Antibody Fv designs against the carrier domain of gramicidin S synthase 1

A small helical protein poses an awkward chemical problem for an antibody. The site considered here, on the carrier domain of gramicidin S synthase 1 from Brevibacillus brevis, sets acidic, basic and neutral polar side chains among a few hydrophobic ones. A binder has to cover the nonpolar surface without leaving polar groups stripped of water and short of partners. All structures and binding outcomes described here come from computational prediction, and none has been measured.

Target sequence: APRNEIEETLVTIWQDVLGIEKIGIKDNFYALGGDSIKAIQVAARLHSYQLKLETKDLLKYPTIDQLVHYIKDSK

Starting Fv: VH: QVQLQQSGPELVRPGVSVKISCKGSGHTSSKTLHHWVRQSHVKSLEWIGVINMYLENENYNQRFKGKATMTVDKSSSTAYLELARLTSEDSAIYYCSRPRSATSIYLDYWGQGTTLTVSS VL: DIMLTQSPLSLPVSLGDQASISCRSSQGIDILLGYSGLEWYLQKPGQSPKLLIYKISNRDSGVPDRFSGSGSGTDFILKISRVEAEDLGVYYCFQIVNDSRTFGGGTKLEIK

In silico complex, binder last:
């Protein structure tokens, strides 16, 4: 379950892009059916929330838990 | 339920700076995004920019770069808009706005507005 | 920059009339790059703006069903099926594309 607002945003975006209702914060984006096109869609959606992420970051940090940590550290 | 309280009206001379505040109260649904919008008789509504309160990164309308500076105070849930080198063209009502939730990007909650009058 | 042009600038009506307000975008919305969708806001006299419609056609909570939004590409319409006194004010369309955010110039709905 999401623990903060950044997690909530990522869960919502992944649900929409991947078409999956249940998303855990330790689930792997690519194991859930993510690909490079879907990663571009996720990155584009995040810019509207002022959450800057490049698609290469999703390759390095493929879970929501890892992405939240990365986003908070790189601010 | 959620109230955005802005600082009071300002009457200032040209050339000075002013800082407007916007504080959330009640059950604030999002603490991450804060928008600023101004309304003048000439230009109507203009989006000034958005700041992420937690990450403190900003995105400005290009027309307001160098004029507007957005900052935040995380501990008090307060956003600030500073306007520099004021002219009579900056006279307007300035609004803050926040989304209702972490998953909203819409201008859901609005402050009451702060009237700025720059005398000439 | 994306421009939003609203028409008419002023729309005089009688209570009970149907009203239509147009918003035209200078460029088509590219939904493949992220969120897209036109929003409509109403500003009643002496009040802050309030969200009416999001994602082109979805009514915000508490918005009466006499309000409907439609459109695609560059052309968008807000319709009010039977205008009531509480509907008077200025209507603004608003667009988010990538990082860009733009208001239309407004349409004043007023009594003849």
């Amino acid at each position: 379950a999401p623990r903060n607002e950044i997690e909530e945003t990522l869960v919502t975006i992944w649900q929409d892009v991947l078409g999956i209702e249940k998303i855990g914060i330790k689930d792997n984006f690519y194991a859930l059916g993510g690909d490079s096109i879907k990663a571009i869609q996720v990155a584009a959606r995040l810019h509207s929330y002022q959450l800057k992420l490049e698609t290469k970051d999703l390759l390095k940090y493929p879970t929501i838990d890892q992405l939240v940590h990365y986003i908070k550290d790189s601010k | 339920q959620v109230q955005l309280q802005q600082s009071g009206p300002e009457l200032v001379r040209p050339g000075v700076s002013v800082k407007i505040s916007c504080k959330g109260s009640g059950h604030t649904s999002s603490k991450t995004l804060h928008h600023w919008v101004r309304q003048s008789h000439v230009k109507s509504l203009e989006w000034i920019g958005v700041i992420n309160m937690y990450l403190e990164n900003e995105n400005y309308n290009q027309r307001f770069k160098g004029k507007a500076t957005m900052t935040v105070d995380k501990s008090s849930s307060t956003a600030y808009l500073e306007l520099a080198r004021l002219t009579s063209e900056d006279s307007a009502i300035y609004y803050c706005s926040r989304p209702r939730s972490a998953t909203s990007i819409y201008l859901d909650y609005w402050g009451q507005g702060t009237t700025l009058t720059v005398s000439s | 920059d994306i421009m939003l042009t609203q028409s008419p600038l002023s729309l005089p009506v009688s209570l009970g009339d149907q009203a239509s307000i147009s918003c035209r975008s200078s460029q088509g919305i590219d939904i493949l790059l992220g969120y897209s969708g036109l929003e409509w806001y109403l500003q009643k006299p002496g009040q802050s703006p309030k969200l009416l419609i999001y994602k082109i056609s979805n009514r915000d909570s508490g918005v009466p069903d006499r309000f409907s939004g439609s459109g695609s590409g560059t052309d968008f319409i807000l319709k009010i099926s039977r205008v009531e006194a509480e509907d008077l004010g200025v209507y603004y369309c608003f667009q988010i594309v990538n990082d860009s955010r733009t208001f239309g110039g407004g349409t004043k709905l007023e009594i003849k």

Numbering runs sequentially along each chain and follows no antibody scheme. Binder residues are labelled VH or VL, and unlabelled residues belong to the target.

The site includes a helical stretch bearing Glu5, Ile6, Glu8, Thr9 and Thr12, and another that runs through Ala44 and Arg45 to Ser48 and Tyr49, followed by a loop containing Gln50 and Leu51. In the starting model, CDR-H1 hydrogen bonds to Glu5 and lies against Tyr49 and Gln50. CDR-H2 covers Gln50, Ile6 and the target's C-terminal end, CDR-H3 spans the two helical stretches, and CDR-L3 reaches the backbone of Ser48 and forms a salt bridge with Lys52. Each design is made from the parent sequence, meaning the best so far, and is compared with it.

VH Ser30Tyr/Thr103Gln scores below the starting sequence. In the parent, VH Ser30 in CDR-H1 only grazes Glu5, while VH Thr103 in CDR-H3 rests on Thr12 and makes a backbone hydrogen bond with Tyr49. The design has no reliable modelled pose. Both replacements are larger, so crowding is plausible, but neither can be singled out. The starting sequence remains the parent.

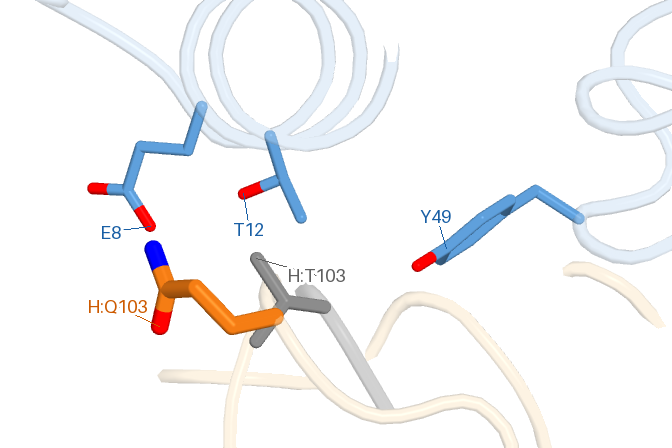
VH Thr103Gln near Glu8, Thr12 and Tyr49, with the old side chain in gray, the new one in orange and target residues in blue. In every panel, a dashed line is a polar contact in that particular model; the discussion ignores those that don't recur across predictions.

VL Ile96Leu is a better predicted binder than the parent. This CDR-L3 position makes only glancing contact with Ser48 before and after, so the contacts do not explain the gain. Leucine keeps the size and hydrophobicity but moves the branch away from the backbone, which may suit the loop's own packing. The mutation is carried forward.

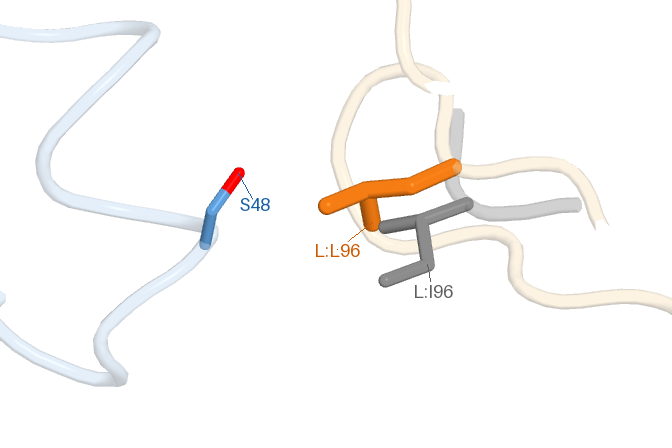
VL Ile96Leu beside Ser48.

With VL Leu96Asp, predicted binding is reduced. Aspartate brushes Ser48 just as leucine does, but elsewhere the backbone hydrogen bond between VH Thr32 and Glu5 disappears. A charge at this position may disturb local packing enough to shift the Fv on the target. VL Leu96 stays.

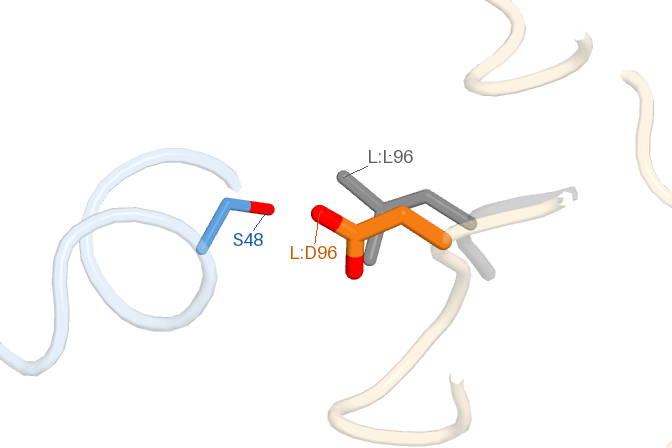
VL Leu96Asp beside Ser48.

VH Asn52Leu is superior by the score. The asparagine, in CDR-H2, hydrogen bonds to the backbone of Tyr49, whereas leucine lies against Gln50 and Leu51. The rest of the interface adjusts: VH Thr103 picks up Glu8 and VL Arg101 gains a hydrogen bond to Gln50, while VH Ser30 and VH Thr32 lose their hydrogen bonds to Glu5. Nonpolar cover over the target's loop, with the adjustment it brings, appears to be worth more than the polar contacts given up. This design becomes the parent sequence.

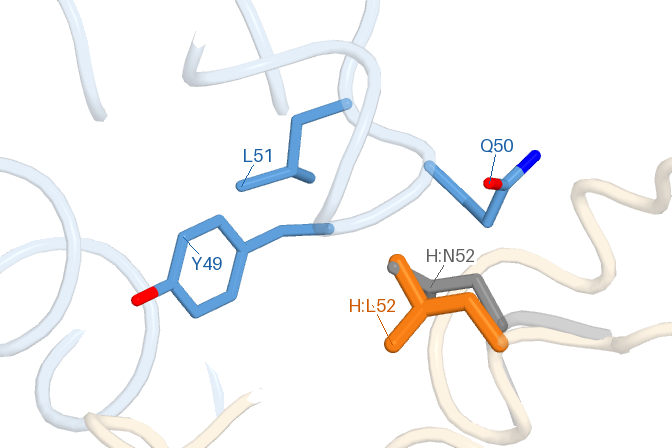
VH Asn52Leu with Tyr49, Gln50 and Leu51.

VH Lys31Ser scores far below the parent. The lysine, in CDR-H1, lies against Glu5, and serine keeps no stable contact with the target. The likely loss is a long side chain that reaches the helix and brings positive charge near an acidic surface, although no salt bridge is modelled. The lysine is retained.

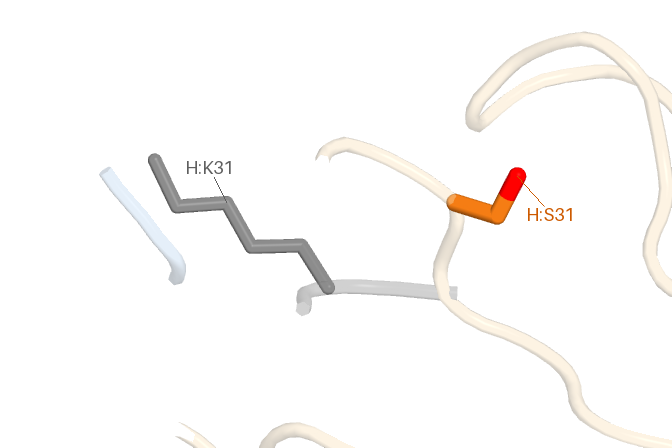
VH Lys31Ser, with the earlier binder laid onto the new pose and no target residue near enough to draw.

VH Leu33Lys is a much poorer predicted binder. VH Leu33, also in CDR-H1, sits against Tyr49 and Gln50, and with lysine there the complex cannot be placed with confidence. Covering a charged amine next to these neutral residues would probably cost its hydration and offer little in return. The parent is unchanged.

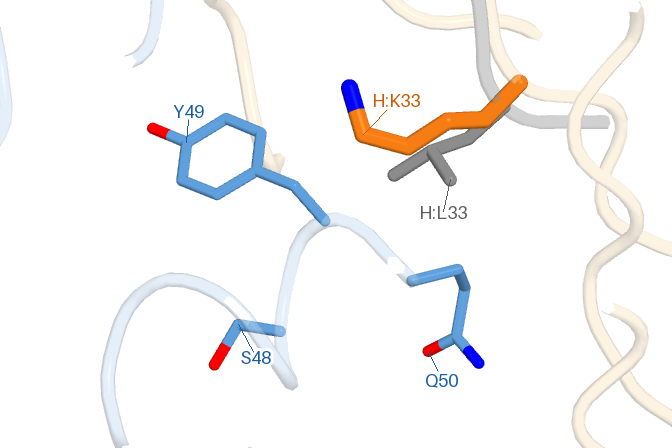
VH Leu33Lys laid onto the parent's pose, with Ser48, Tyr49 and Gln50.

For VH Leu52Ile, predicted binding is greatly reduced. The leucine's fit against Gln50 and Leu51 gives way to an uncertain pose. Since these side chains are isomers, hydrophobicity alone cannot be what the position needs. Isoleucine branches at the beta carbon, unlike both leucine and the original asparagine, and that may crowd the loop or misdirect the tip of the side chain. VH Leu52 is kept.

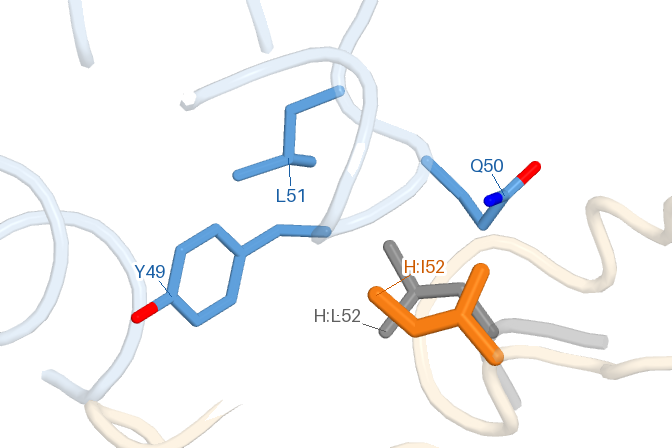
VH Leu52Ile with Tyr49, Gln50 and Leu51.

VH Ile105Arg is inferior by the score. The isoleucine, in CDR-H3, covers Ser48 and Tyr49, and arginine holds on to Tyr49 alone. VL Leu33 gains a contact with Ile40, while VH Tyr54 loses one with Pro2. The aliphatic stem of arginine may stand in for part of the isoleucine, but its long, charged form seems less suited to this neutral helix end. The mutation is dropped.

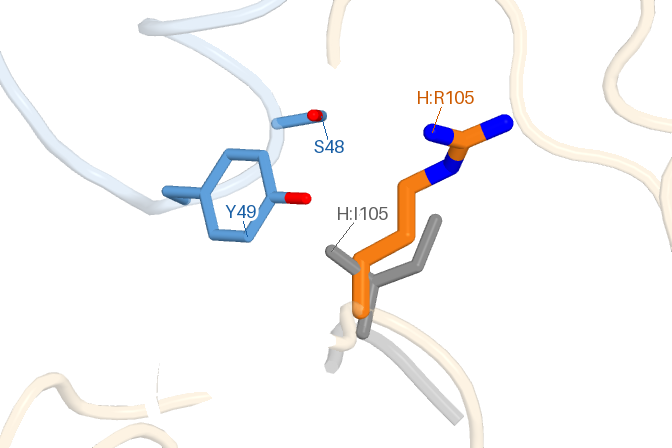
VH Ile105Arg with Ser48 and Tyr49.

VH Ile105Asp scores well below the parent. No dependable pose replaces the packing on Ser48 and Tyr49. Aspartate offers little nonpolar surface, and it would put negative charge near the C-terminal end of a helix, where backbone carbonyls tend to disfavor it. Both features could explain why it fares worse than arginine. The parent stands.

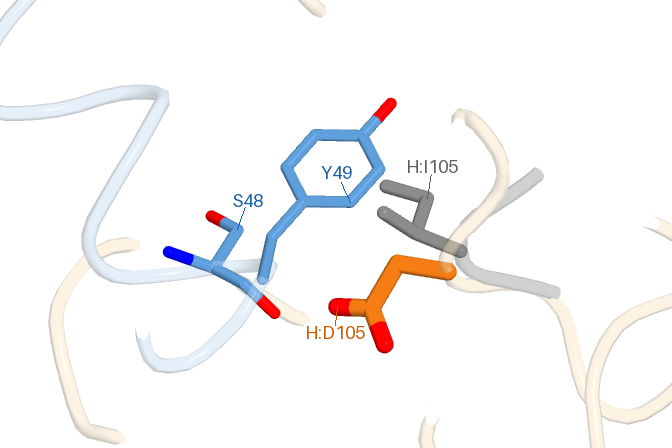
VH Ile105Asp laid onto the parent's pose, with Ser48 and Tyr49.

VH Leu33Gly with VL Leu96Phe is a far poorer predicted binder. Glycine removes the side chain that covers Tyr49 and Gln50, phenylalanine adds bulk where leucine scarcely meets Ser48, and the resulting pose is unreliable. A gap at the center of the interface is a plausible cause, but the two effects cannot be separated. Neither mutation is kept.

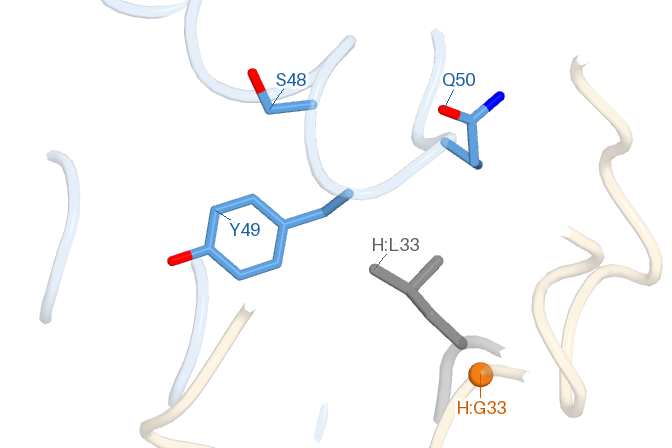
VH Leu33Gly laid onto the parent's pose, with Ser48, Tyr49 and Gln50.

Predicted binding is sharply reduced with VH Lys31Met/Tyr54Ile. Where lysine touches only Glu5, methionine reaches Glu5, Ile6, Thr9, Tyr49 and Leu51 and makes a backbone hydrogen bond with Glu5. VH Ser29 and VH Ser30 also gain hydrogen bonds to that glutamate. In CDR-H2, VH Ile54 keeps the tyrosine's contact with Ile6 but not with Pro2, and both VH Leu33 and VH Leu52 come away from Gln50. One reading is that the new CDR-H1 contacts come at the expense of a more valuable hold on Gln50, though the lost charge or ring may also matter. The pair is set aside.

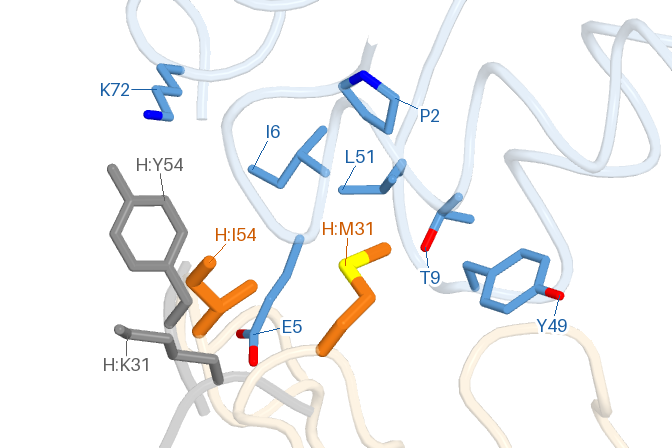
VH Lys31Met/Tyr54Ile with Pro2, Glu5, Ile6, Thr9, Tyr49 and Leu51.

VH Leu55Tyr/Ile105Val is markedly inferior by the score. In the parent, VH Leu55 in CDR-H2 lies against Lys75 and makes a backbone hydrogen bond with it, and VH Ile105 covers Ser48 and Tyr49. The design yields no trustworthy pose. Tyrosine may be too large beside the target's C-terminus, or valine too short for the helix end. The parent sequence remains in place.

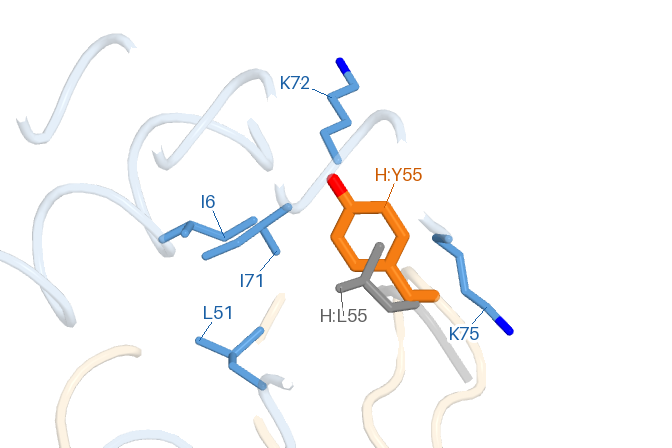
VH Leu55Tyr laid onto the parent's pose, with Ile6, Leu51, Ile71, Lys72 and Lys75.

VH Tyr54Thr scores below the parent. The tyrosine lies on Pro2 and Ile6, while threonine has no lasting contact with the target. It keeps a hydroxyl but is probably too short to cover this nonpolar patch. The tyrosine stays.

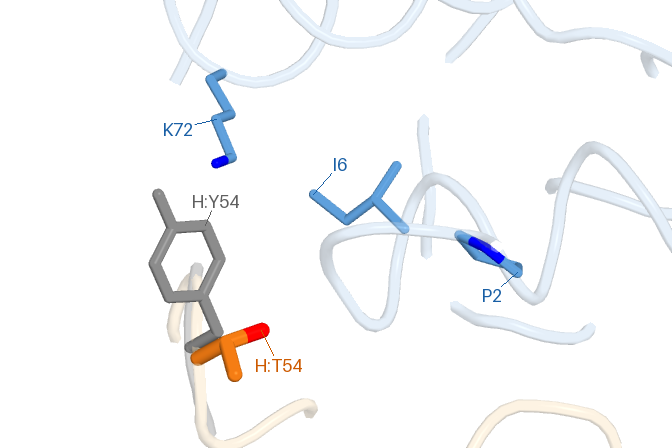
VH Tyr54Thr with Pro2, Ile6 and Lys72.

VH Tyr54Glu/Ser104Trp is a much poorer predicted binder. Glutamate replaces the ring on Pro2 and Ile6, tryptophan replaces a CDR-H3 serine that just skims Tyr49, and the pose becomes uncertain. Charge on a nonpolar patch and bulk in a confined loop are both possible liabilities. Neither mutation is adopted.

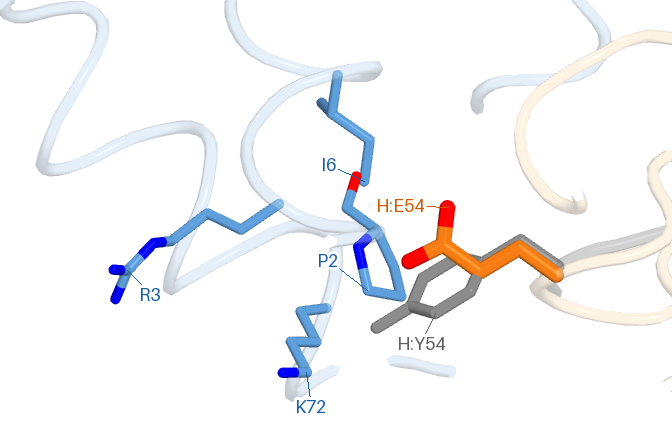
VH Tyr54Glu laid onto the parent's pose, with Pro2, Arg3, Ile6 and Lys72.

With VL Tyr35Leu/Asp99Tyr, predicted binding is strongly reduced. In the parent, VL Tyr35 in CDR-L1 only brushes Arg45, and VL Asp99 in CDR-L3 only brushes His47 and Gln50. The design has no credible pose, an outcome that such light contacts do not explain. These residues may help shape their loops or complement nearby positive charge. Both are retained.

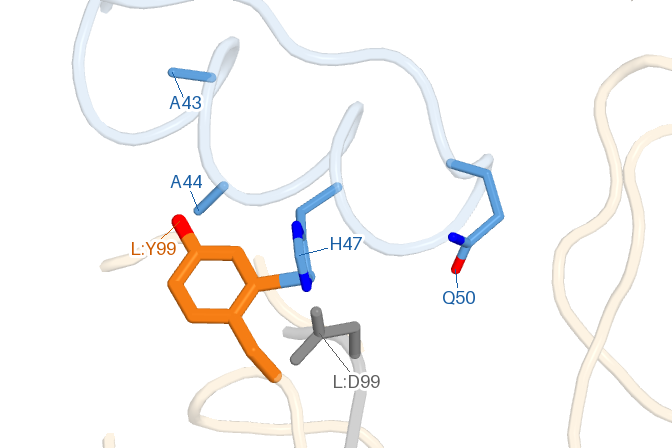
VL Asp99Tyr with Ala43, Ala44, His47 and Gln50.

VH Tyr54Phe is inferior by the score. The ring now lies on Glu5 and Ile6 instead of Pro2 and Ile6, and VL Tyr35 gains a contact with Ala44. Only the hydroxyl has been removed, and no hydrogen bond from it to the target is modelled, so the reason is unclear. Taken with the threonine result, this suggests that ring and hydroxyl are useful together. The parent is kept.

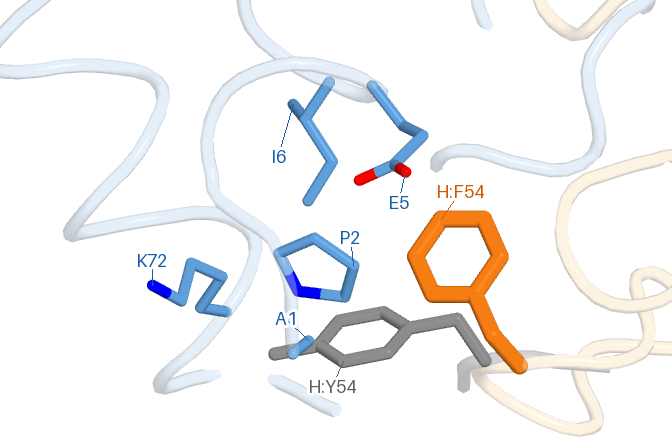
VH Tyr54Phe with Ala1, Pro2, Glu5, Ile6 and Lys72.

VH Lys31Asp/Val50Gln scores far below the parent. VH Lys31 contacts Glu5 and VH Val50 in CDR-H2 contacts the target's Gln50, but the design finds no settled pose. Aspartate could be repelled by Glu5, and glutamine could crowd the space that the compact valine fills. The blame cannot be divided, and neither mutation goes forward.

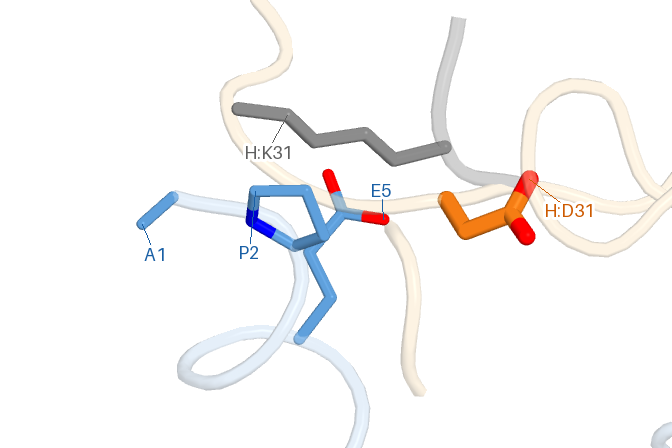
VH Lys31Asp laid onto the parent's pose, with Ala1, Pro2 and Glu5.

VH Ile105Leu with VL Gly37Asn is a better predicted binder. Leucine covers Ser48 and Tyr49 as isoleucine does, and VL position 37 in CDR-L1 has no consistent target contact as either glycine or asparagine. The contacts therefore leave the gain unexplained. Leucine may fit the helix end more closely, or asparagine may steady the light chain loop, and neither is tested alone. Both mutations are carried forward.

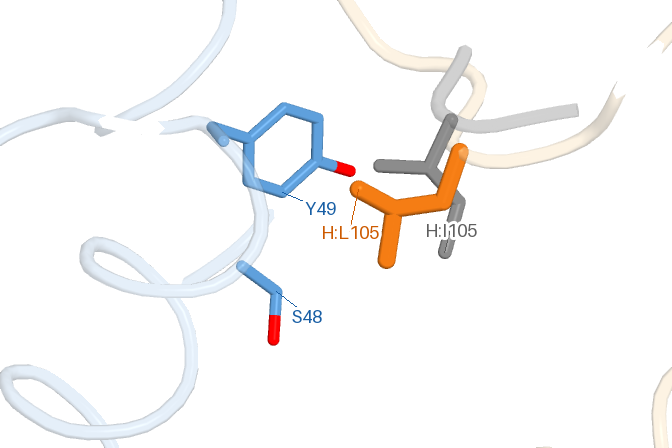
VH Ile105Leu with Ser48 and Tyr49.

That design is the best overall. It carries VH Asn52Leu/Ile105Leu and VL Gly37Asn/Ile96Leu, scores far above the starting Fv, and has a confidently predicted interface.

Final Fv: VH: QVQLQQSGPELVRPGVSVKISCKGSGHTSSKTLHHWVRQSHVKSLEWIGVILMYLENENYNQRFKGKATMTVDKSSSTAYLELARLTSEDSAIYYCSRPRSATSLYLDYWGQGTTLTVSS VL: DIMLTQSPLSLPVSLGDQASISCRSSQGIDILLGYSNLEWYLQKPGQSPKLLIYKISNRDSGVPDRFSGSGSGTDFILKISRVEAEDLGVYYCFQLVNDSRTFGGGTKLEIK

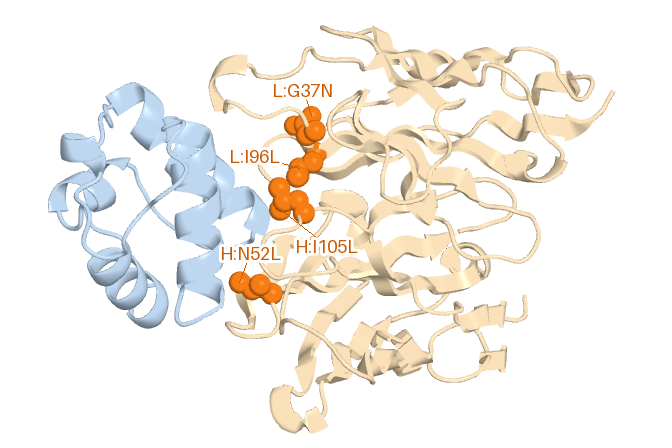
The whole final complex, with the target in pale blue, the binder in pale orange and the side chains that differ from the start as orange spheres.

The predictions favor a binder that surrounds Ser48, Tyr49, Gln50 and Leu51 with uncharged aliphatic side chains of the right shape. VH Leu33 covers Tyr49 and Gln50, VH Val50 meets Gln50, VH Leu52 covers Gln50 and Leu51, and VH Leu105 covers Ser48 and Tyr49. Leucine is preferred to asparagine and isoleucine at VH 52, while either leucine or isoleucine serves at VH 105. Hydrogen bonds accompany this packing, from VH Asn57 to the Gln50 backbone and from VL Arg101 to the Ser48 backbone and to Gln50.

Along the other helix, small CDR-H3 residues lie close: VH Ala102 rests on Glu5 and makes a backbone hydrogen bond with Thr9, and VH Thr103 rests on Glu8 and Thr12 and makes one with Tyr49. Tyrosine is the favored residue at VH 54, over Ile6. Lysine is favored at VH 31, although it is not among the steady contacts of the final model. At the rim, VL Leu33 and VL Tyr35 meet Ala44 and Arg45, and VL 96 prefers leucine despite hardly reaching the target.

The predictions argue against charge at VH 33, VH 105 or VL 96, beta branching at VH 52, and short side chains at VH 31 or VH 54. They also counsel caution with large aromatics at lightly contacting positions, though these appear only in paired mutations, and with any change that adds contacts elsewhere while loosening the hold on Gln50.